Designing a nanobody against archaeal Gar1

A phenylalanine on one strand of Gar1, with a second phenylalanine close by, gives this binding site an aromatic patch among charged and polar neighbours. The target, Gar1, is a component of the archaeal H/ACA RNA-protein complex, and the binder was a nanobody. All structures here were predicted, and every gain or loss in binding was computed from them rather than measured.

Target sequence: MNSHKRIRLLGAIQEIAFDGKYVVRATFAPNIGMSVLDNRKRVIGRVKRVFGPVNTPFVSIEPVDNYRLPDVVGKQVYVEGVDEHAKTKRRNG

Starting nanobody: EVQLVESGGGLVQPGGSLRLSCAASGRTSSILMMGWFRQAPGQEREFVALIFLRRGSTDYSDSAKGRFTISRDNAKNTVYLQMNSLKPEDTGVYFCAAFILGKGSKDYWGQGTQVTVSS

Predicted structure:
Amino acid sequence: MNSHKRIRLLGAIQEIAFDGKYVVRATFAPNIGMSVLDNRKRVIGRVKRVFGPVNTPFVSIEPVDNYRLPDVVGKQVYVEGVDEHAKTKRRNG
Amino acid sequence: EVQLVESGGGLVQPGGSLRLSCAASGRTSSILMMGWFRQAPGQEREFVALIFLRRGSTDYSDSAKGRFTISRDNAKNTVYLQMNSLKPEDTGVYFCAAFILGKGSKDYWGQGTQVTVSS
Repeated sequence: MNSHKRIRLLGAIQEIAFDGKYVVRATFAPNIGMSVLDNRKRVIGRVKRVFGPVNTPFVSIEPVDNYRLPDVVGKQVYVEGVDEHAKTKRRNG
Repeated sequence: EVQLVESGGGLVQPGGSLRLSCAASGRTSSILMMGWFRQAPGQEREFVALIFLRRGSTDYSDSAKGRFTISRDNAKNTVYLQMNSLKPEDTGVYFCAAFILGKGSKDYWGQGTQVTVSS
């Protein structure tokens, strides 16, 4: 079975919290631990928490070590995940 | 535990202005950000505006940009929404929310305040 990674726009970074995490107003709720990528597909962090209303999720991102961009606020970020192919196929038949 | 109390709603004609207030009480020192959401009859609750309490950075929905301004008074644990150039489409119940990051994270919501824009 081929593992298929998908890249999806998460949203723009709104703020760098006091503890160094990035906060994003997202268009969907990602899974905890998903890799977060910049527009050049570099991994810049991982999803730490998802909070807020279901239709307006906010996401905190634990940034990778040594990758502190000086103007990160406003930049679009993406998530990379693995589809649960077997689970979806069985449910649809 | 955090309690949120909204005020300032009311009836206003199109083109008018209102200023909403949201006073936070309780364990307010851990609040990362506060915001305003609204819900019209038959609609899902939608984002309006957000402010990060420490640094004061803000975010707005497309419908709010240019017309609404969120602000804060940290000494009073209060946020405000200045709503100008109000339209009938802005009618709804406006809810204040507070978001806490950390172990045991919780979202807190007020009871809502009615805003009605009608001629």

Residues are numbered sequentially along each chain, without an antibody numbering scheme. In the starting model, binder Met33, Leu50 and Phe99 covered the aromatic pair, target Phe51 and Phe58. Binder Arg55 and Ser57 met target Glu15, and binder Asp59 paired with target Arg25. Each step was made on the best design so far, called the reference, and compared with it.

Step 1 was F52I in CDR2, and its predicted effect was negative. Binder Phe52 had lain against target Gln14, Glu15 and Val23. Isoleucine is also hydrophobic, but its shorter, branched side chain probably could not cover that stretch of strand as a flat ring did. The variant had no reliable pose, and Phe52 stayed.

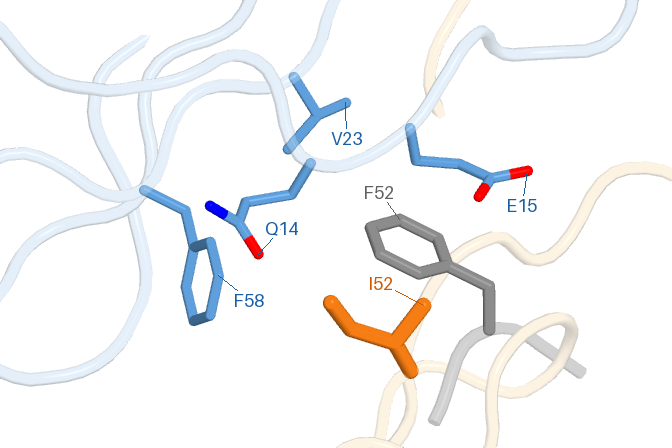
F52I is shown with the old side chain in gray, the new one in orange, and target Gln14, Glu15, Val23 and Phe58 in blue. Throughout, dashed lines are the polar contacts of just the one model drawn; only those that persist from model to model count as bonds in the text.

Step 2 combined G102N and G104F in CDR3, with a roughly neutral predicted effect. Binder Gly102 had hydrogen-bonded through its backbone to target Arg49, while Gly104 had no lasting contact. The new complex could not be modelled with confidence, so what the added side chains did was unknown. Both glycines were kept.

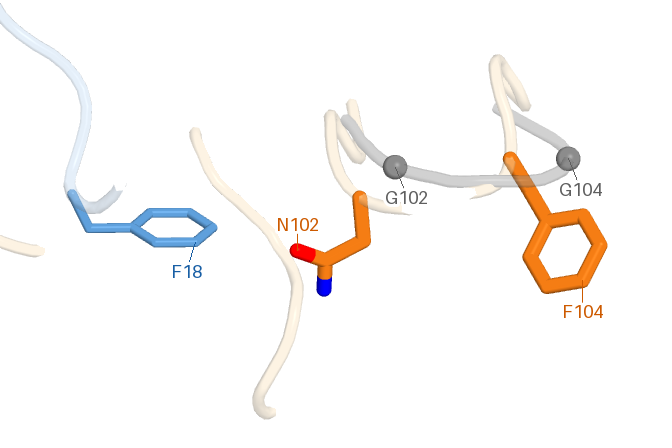
G102N and G104F are shown with target Phe18.

For S57R, step 3, the predicted effect was positive. Binder Ser57 in CDR2 had formed a hydrogen bond with target Glu15, and arginine replaced it with a salt bridge. A long, positively charged side chain plausibly suited this carboxylate better than a short, neutral hydroxyl. The Arg57 design became the reference.

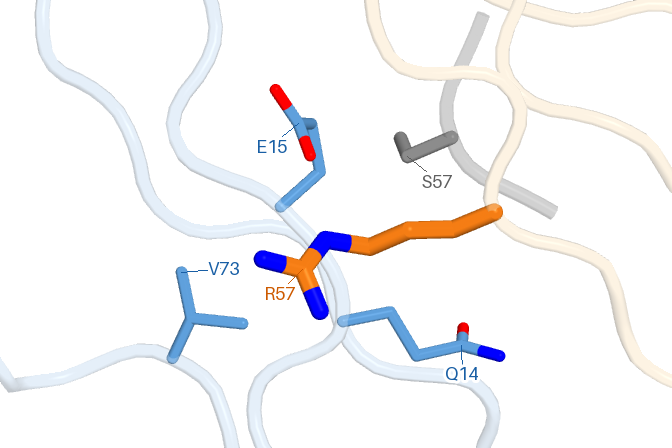
S57R is shown with target Gln14, Glu15 and Val73.

Step 4, F52P, had a strongly negative predicted effect. The binder again gave up the ring that rested on target Gln14, Glu15 and Val23, and no dependable pose emerged. Proline also restricts the backbone and lacks an amide hydrogen, so it may have distorted CDR2 as well. The change was dropped.

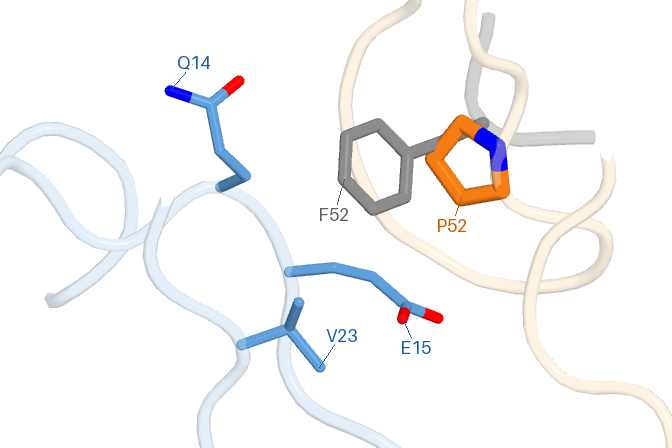
F52P is shown with target Gln14, Glu15 and Val23.

R55L and L101S came together in step 5, and the predicted effect was negative. Leucine could not keep the salt bridge from binder Arg55 in CDR2 to target Glu15. Binder Leu101 in CDR3 had only grazed target Ala17, Phe18, Asp19 and Arg49. The lost charge was a plausible cause, but with two changes and an uncertain pose the cost could not be assigned. Neither was kept.

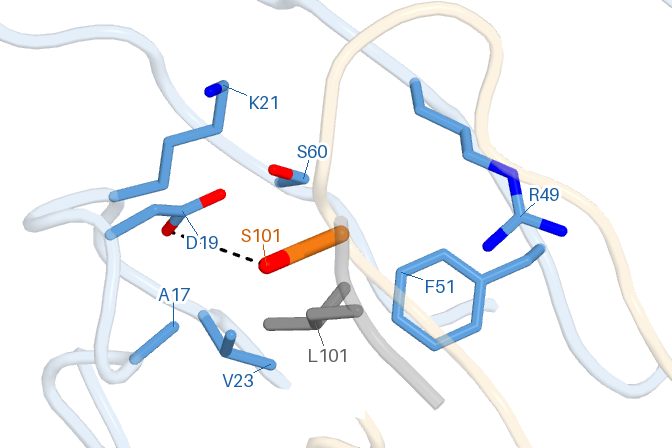
L101S is shown with target residues including Ala17, Asp19, Arg49 and Phe51.

Step 6 paired S105Q with D107Y in CDR3 and gave a large negative predicted effect. In the reference, binder Ser105 only brushed target Arg49, whereas binder Asp107 formed a salt bridge with it and a hydrogen bond to the backbone of target Gly52. A bulky, uncharged tyrosine probably fitted that role poorly, although the glutamine may have contributed and the variant could not be placed reliably. The reference stood.

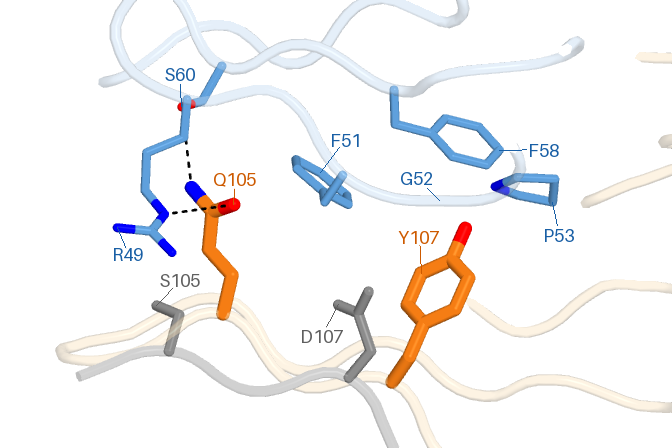
D107Y and S105Q are shown with target residues including Arg49, Phe51 and Gly52.

In step 7, L50P and R55Q in CDR2, the predicted effect was strongly negative. Binder Leu50 had rested on target Phe58, and binder Arg55 had paired with target Glu15. Glutamine removed the charge, and proline may have disrupted the strand leading into the loop. No trustworthy model was available to check either idea, and both changes were discarded.

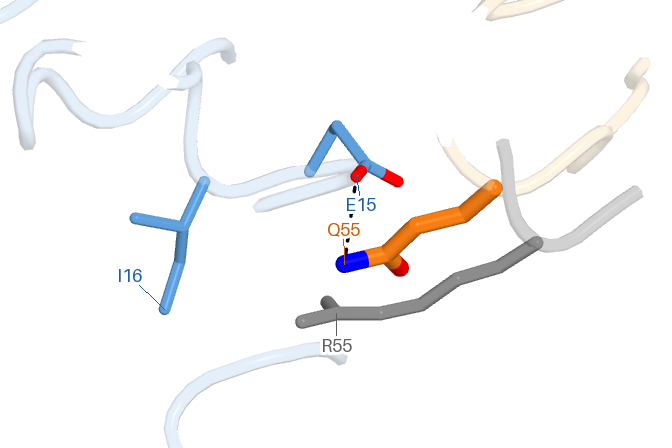
R55Q is shown with target Glu15 and Ile16.

Step 8 made M33F in CDR1 and D107E in CDR3, for a positive predicted effect. Binder Phe33 touched target Phe51 and Phe58 just as methionine had, and a rigid ring may have fitted the aromatic pair more closely. Binder Glu107 kept the hydrogen bond to the backbone of target Gly52 and now lay against that residue, but lost the salt bridge to target Arg49. Neither change could be credited alone, and both entered the reference.

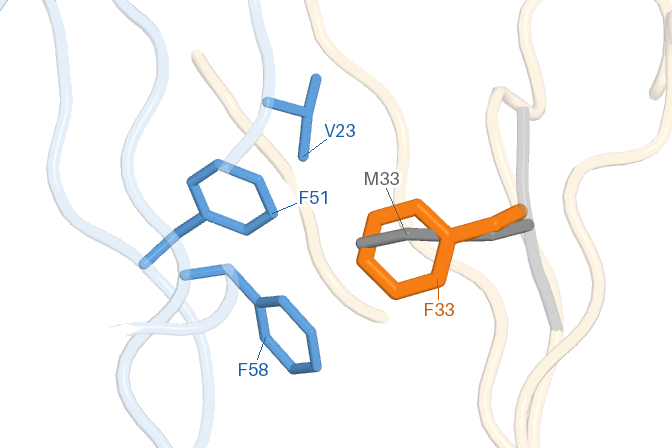
M33F is shown with target Val23, Phe51 and Phe58.

The predicted effect of F33Y, step 9, was negative. Binder Tyr33 kept contact with target Phe51 but lost Phe58. The framework contacts shifted too: binder Phe47 left target Arg25 and gained Pro53, and binder Arg45 lost its backbone hydrogen bond to target Asn55. The added hydroxyl was apparently hard to accommodate on this nonpolar patch, and Phe33 remained.

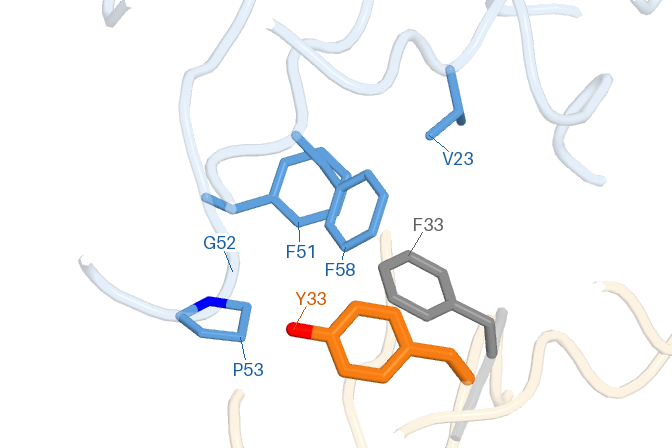
F33Y is shown with target Val23, Phe51, Gly52, Pro53 and Phe58.

Step 10 joined R55N to F99L, and the predicted effect was strongly negative. The changes removed the charge that binder Arg55 offered to target Glu15 and the CDR3 ring that binder Phe99 set against target Phe51. Either loss could have mattered, and the pose was too uncertain to say more. The reference was unchanged.

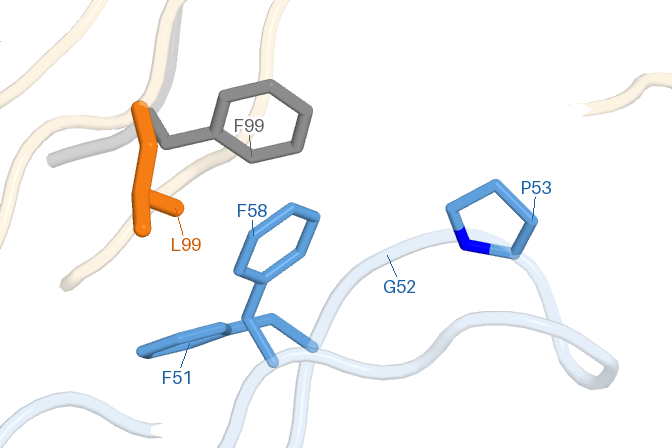
F99L is shown with target Phe51, Gly52, Pro53 and Phe58.

S105D, in step 11, was about neutral in its predicted effect. Binder Ser105 by then lay against target Phe51, and aspartate instead formed a salt bridge with target Arg49. Meanwhile binder Phe37 lost its packing against target Thr56, as did binder Glu107 against target Gly52. These losses may have offset the new ion pair, so an attractive contact need not improve the whole interface. Ser105 was retained.

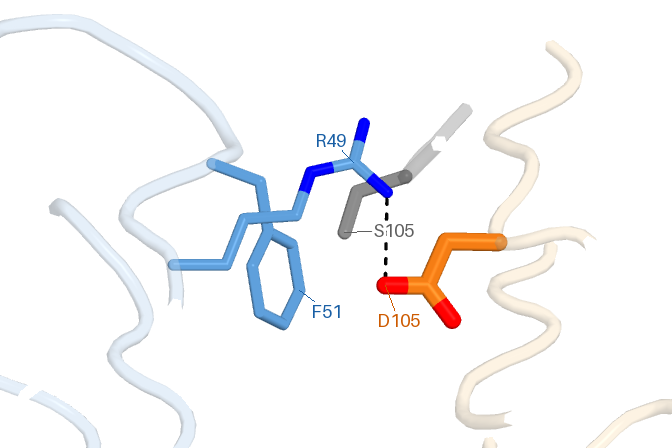
S105D is shown with target Arg49 and Phe51.

Step 12 tried F99M, with a negative predicted effect. Methionine still reached target Phe51, and binder Leu101 gained a contact with target Ala17, so the contacts alone did not explain the result. A flexible chain may have matched the target ring less well than another ring did. Phe99 stayed.

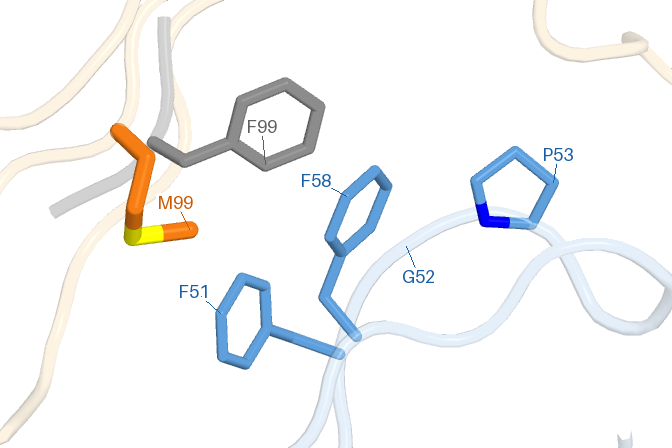
F99M is shown with target Phe51, Gly52, Pro53 and Phe58.

With L101V in step 13, the predicted effect was positive. In the reference, binder Leu101 lay against target Phe51 and Ser60. Valine kept Phe51 and exchanged the polar Ser60 for target Ala17 and Val23. The compact side chain seemed to sit better among these small nonpolar residues, and Val101 was carried forward.

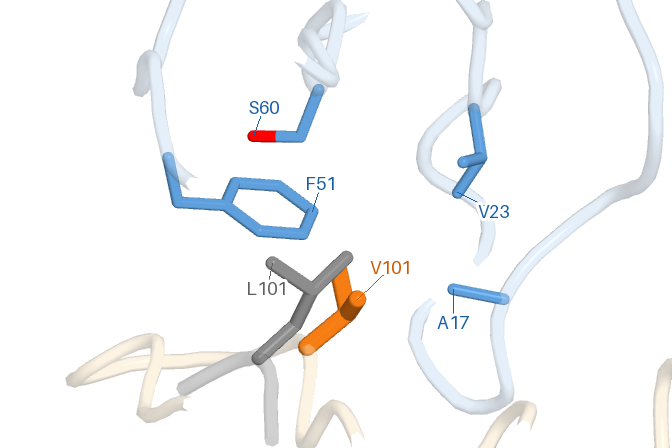
L101V is shown with target Ala17, Val23, Phe51 and Ser60.

Step 14, F33L with R55K, produced a large negative predicted effect. Binder Leu33 made no stable contact where the ring had met target Phe51 and Phe58. Binder Lys55, despite keeping the charge, only skimmed target Glu15. Binder Val101 also moved from target Val23 and Phe51 toward Phe18 and Asp19. Two chemically mild changes had thus disturbed both hydrophobic and charged contacts, and neither was kept.

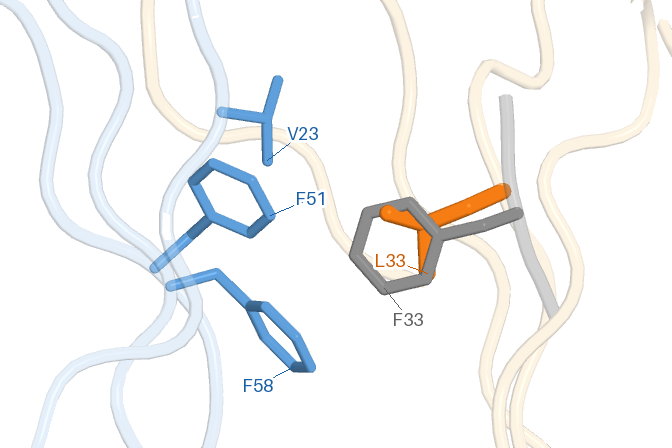
F33L is shown with target Val23, Phe51 and Phe58.

Step 15 introduced S29N and F33V in CDR1, and the predicted effect was strongly negative. Binder position 29 lost only a faint contact with target Phe18. Binder Val33 reached target Phe58 but no longer Phe51, and other contacts rearranged, with binder Phe52 leaving target Val23. Valine was probably too short to span the aromatic pair, though its effect was not isolated. The reference held.

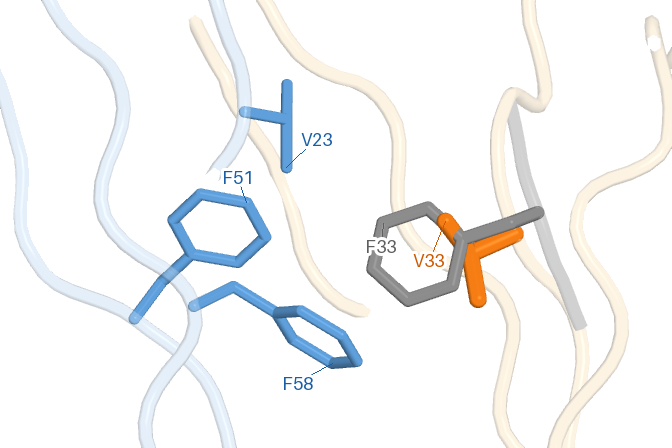
F33V is shown with target Val23, Phe51 and Phe58.

For step 16, I31V, the predicted effect was essentially nil. Both side chains at this CDR1 position made only glancing contact with target Phe18, so trimming one carbon presumably altered little at the interface. Ile31 was left in place.

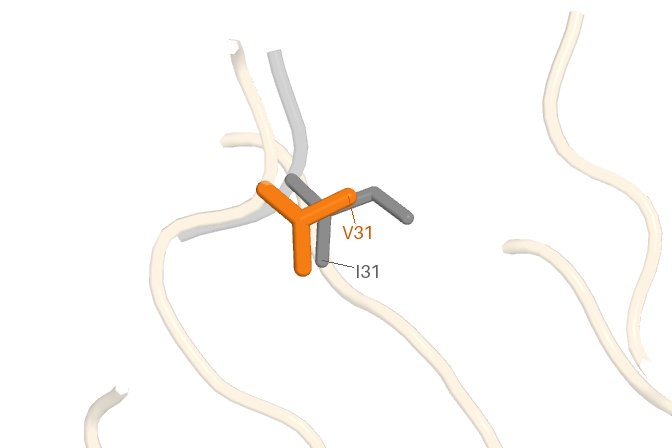
I31V is shown with no target residue close enough to be drawn.

Step 17 made F33L alone, and its predicted effect was strongly negative. Without the binder ring against target Phe51 and Phe58, no reliable pose was found. This change was therefore enough for a large loss like that in step 14, which left the cost of R55K unresolved. Hydrophobic character alone seemed insufficient here, and Phe33 was kept.

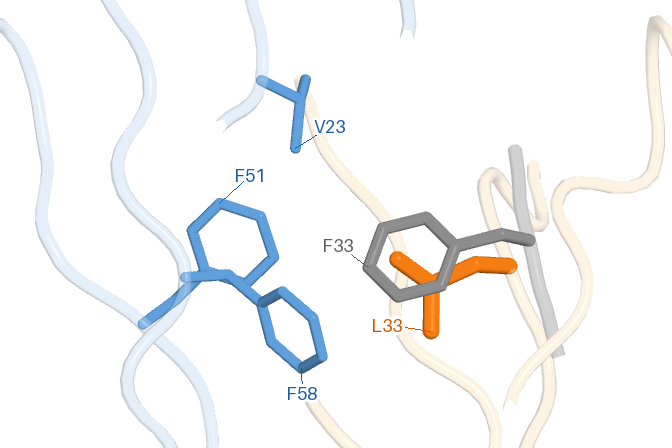
F33L is shown with target Val23, Phe51 and Phe58.

F52S and G104F, in step 18, had a negative predicted effect. Binder Ser52 hydrogen-bonded to target Glu15 in place of the ring's broad contact with Gln14, Glu15 and Val23. Binder Phe33 shifted from target Phe51 toward Gln14 and Glu15, perhaps filling the vacancy. Binder Phe104 found no steady partner, where glycine had just reached target Arg49. The missing ring was the likelier cause, given steps 1, 2 and 4, and both changes were dropped.

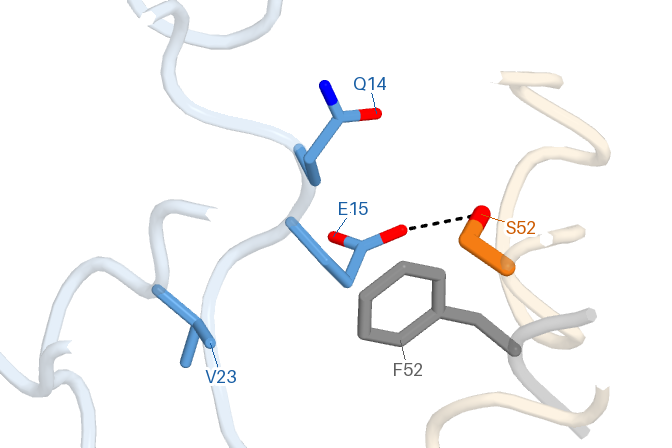
F52S is shown with target Gln14, Glu15 and Val23.

Step 19 was L32D in CDR1, and the predicted effect was positive. Binder Leu32 had rested on target Ala17 and Phe18. Aspartate kept the Ala17 contact and formed a hydrogen bond to the backbone of Phe18. A short acceptor plausibly suited this loop backbone well enough to outweigh the contact lost between binder Val101 and target Phe51. Asp32 joined the reference.

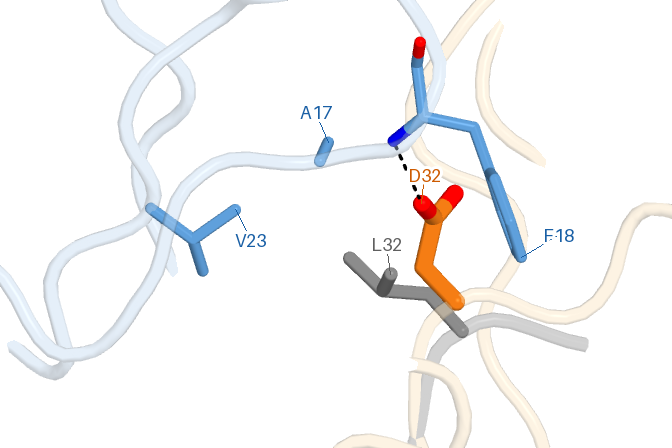
L32D is shown with target Ala17, Phe18 and Val23.

That design was the best overall, carrying L32D, M33F, S57R, L101V and D107E. Relative to the start, their combined predicted effect was strongly positive, and the interface was modelled with confidence.

Final nanobody: EVQLVESGGGLVQPGGSLRLSCAASGRTSSIDFMGWFRQAPGQEREFVALIFLRRGRTDYSDSAKGRFTISRDNAKNTVYLQMNSLKPEDTGVYFCAAFIVGKGSKEYWGQGTQVTVSS

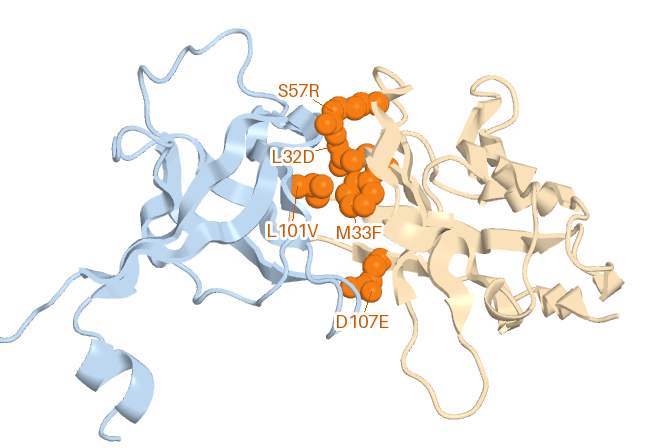
The whole final complex is shown with the target in pale blue, the binder in pale orange, and the side chains that differ from the start as orange spheres.

Against this target, the predictions favored aromatic rings on the nonpolar surface. Binder Phe33 covered target Val23, Phe51 and Phe58, binder Phe99 shared the aromatic pair, and binder Phe52 lay across target Gln14, Glu15 and Val23. Beside them, valine was preferred to leucine at binder position 101. Binder Leu50 and framework residues Phe37, Phe47 and Trp109 extended the contact, although the framework was never varied.

Around that core, the predictions favored aspartate at binder position 32, facing the backbone of target Phe18, and arginine at 57, which ended against target Gln14 and Val73 rather than in its earlier salt bridge. Binder Arg55 paired with target Glu15, and an acidic residue at binder position 107 held the backbone of target Gly52. Both appeared worth keeping, though neither position was changed alone. The predictions disfavored replacing the rings at 33, 52 or 99 with nonaromatic side chains, adding a hydroxyl at 33, and placing proline at the CDR2 contacts tested.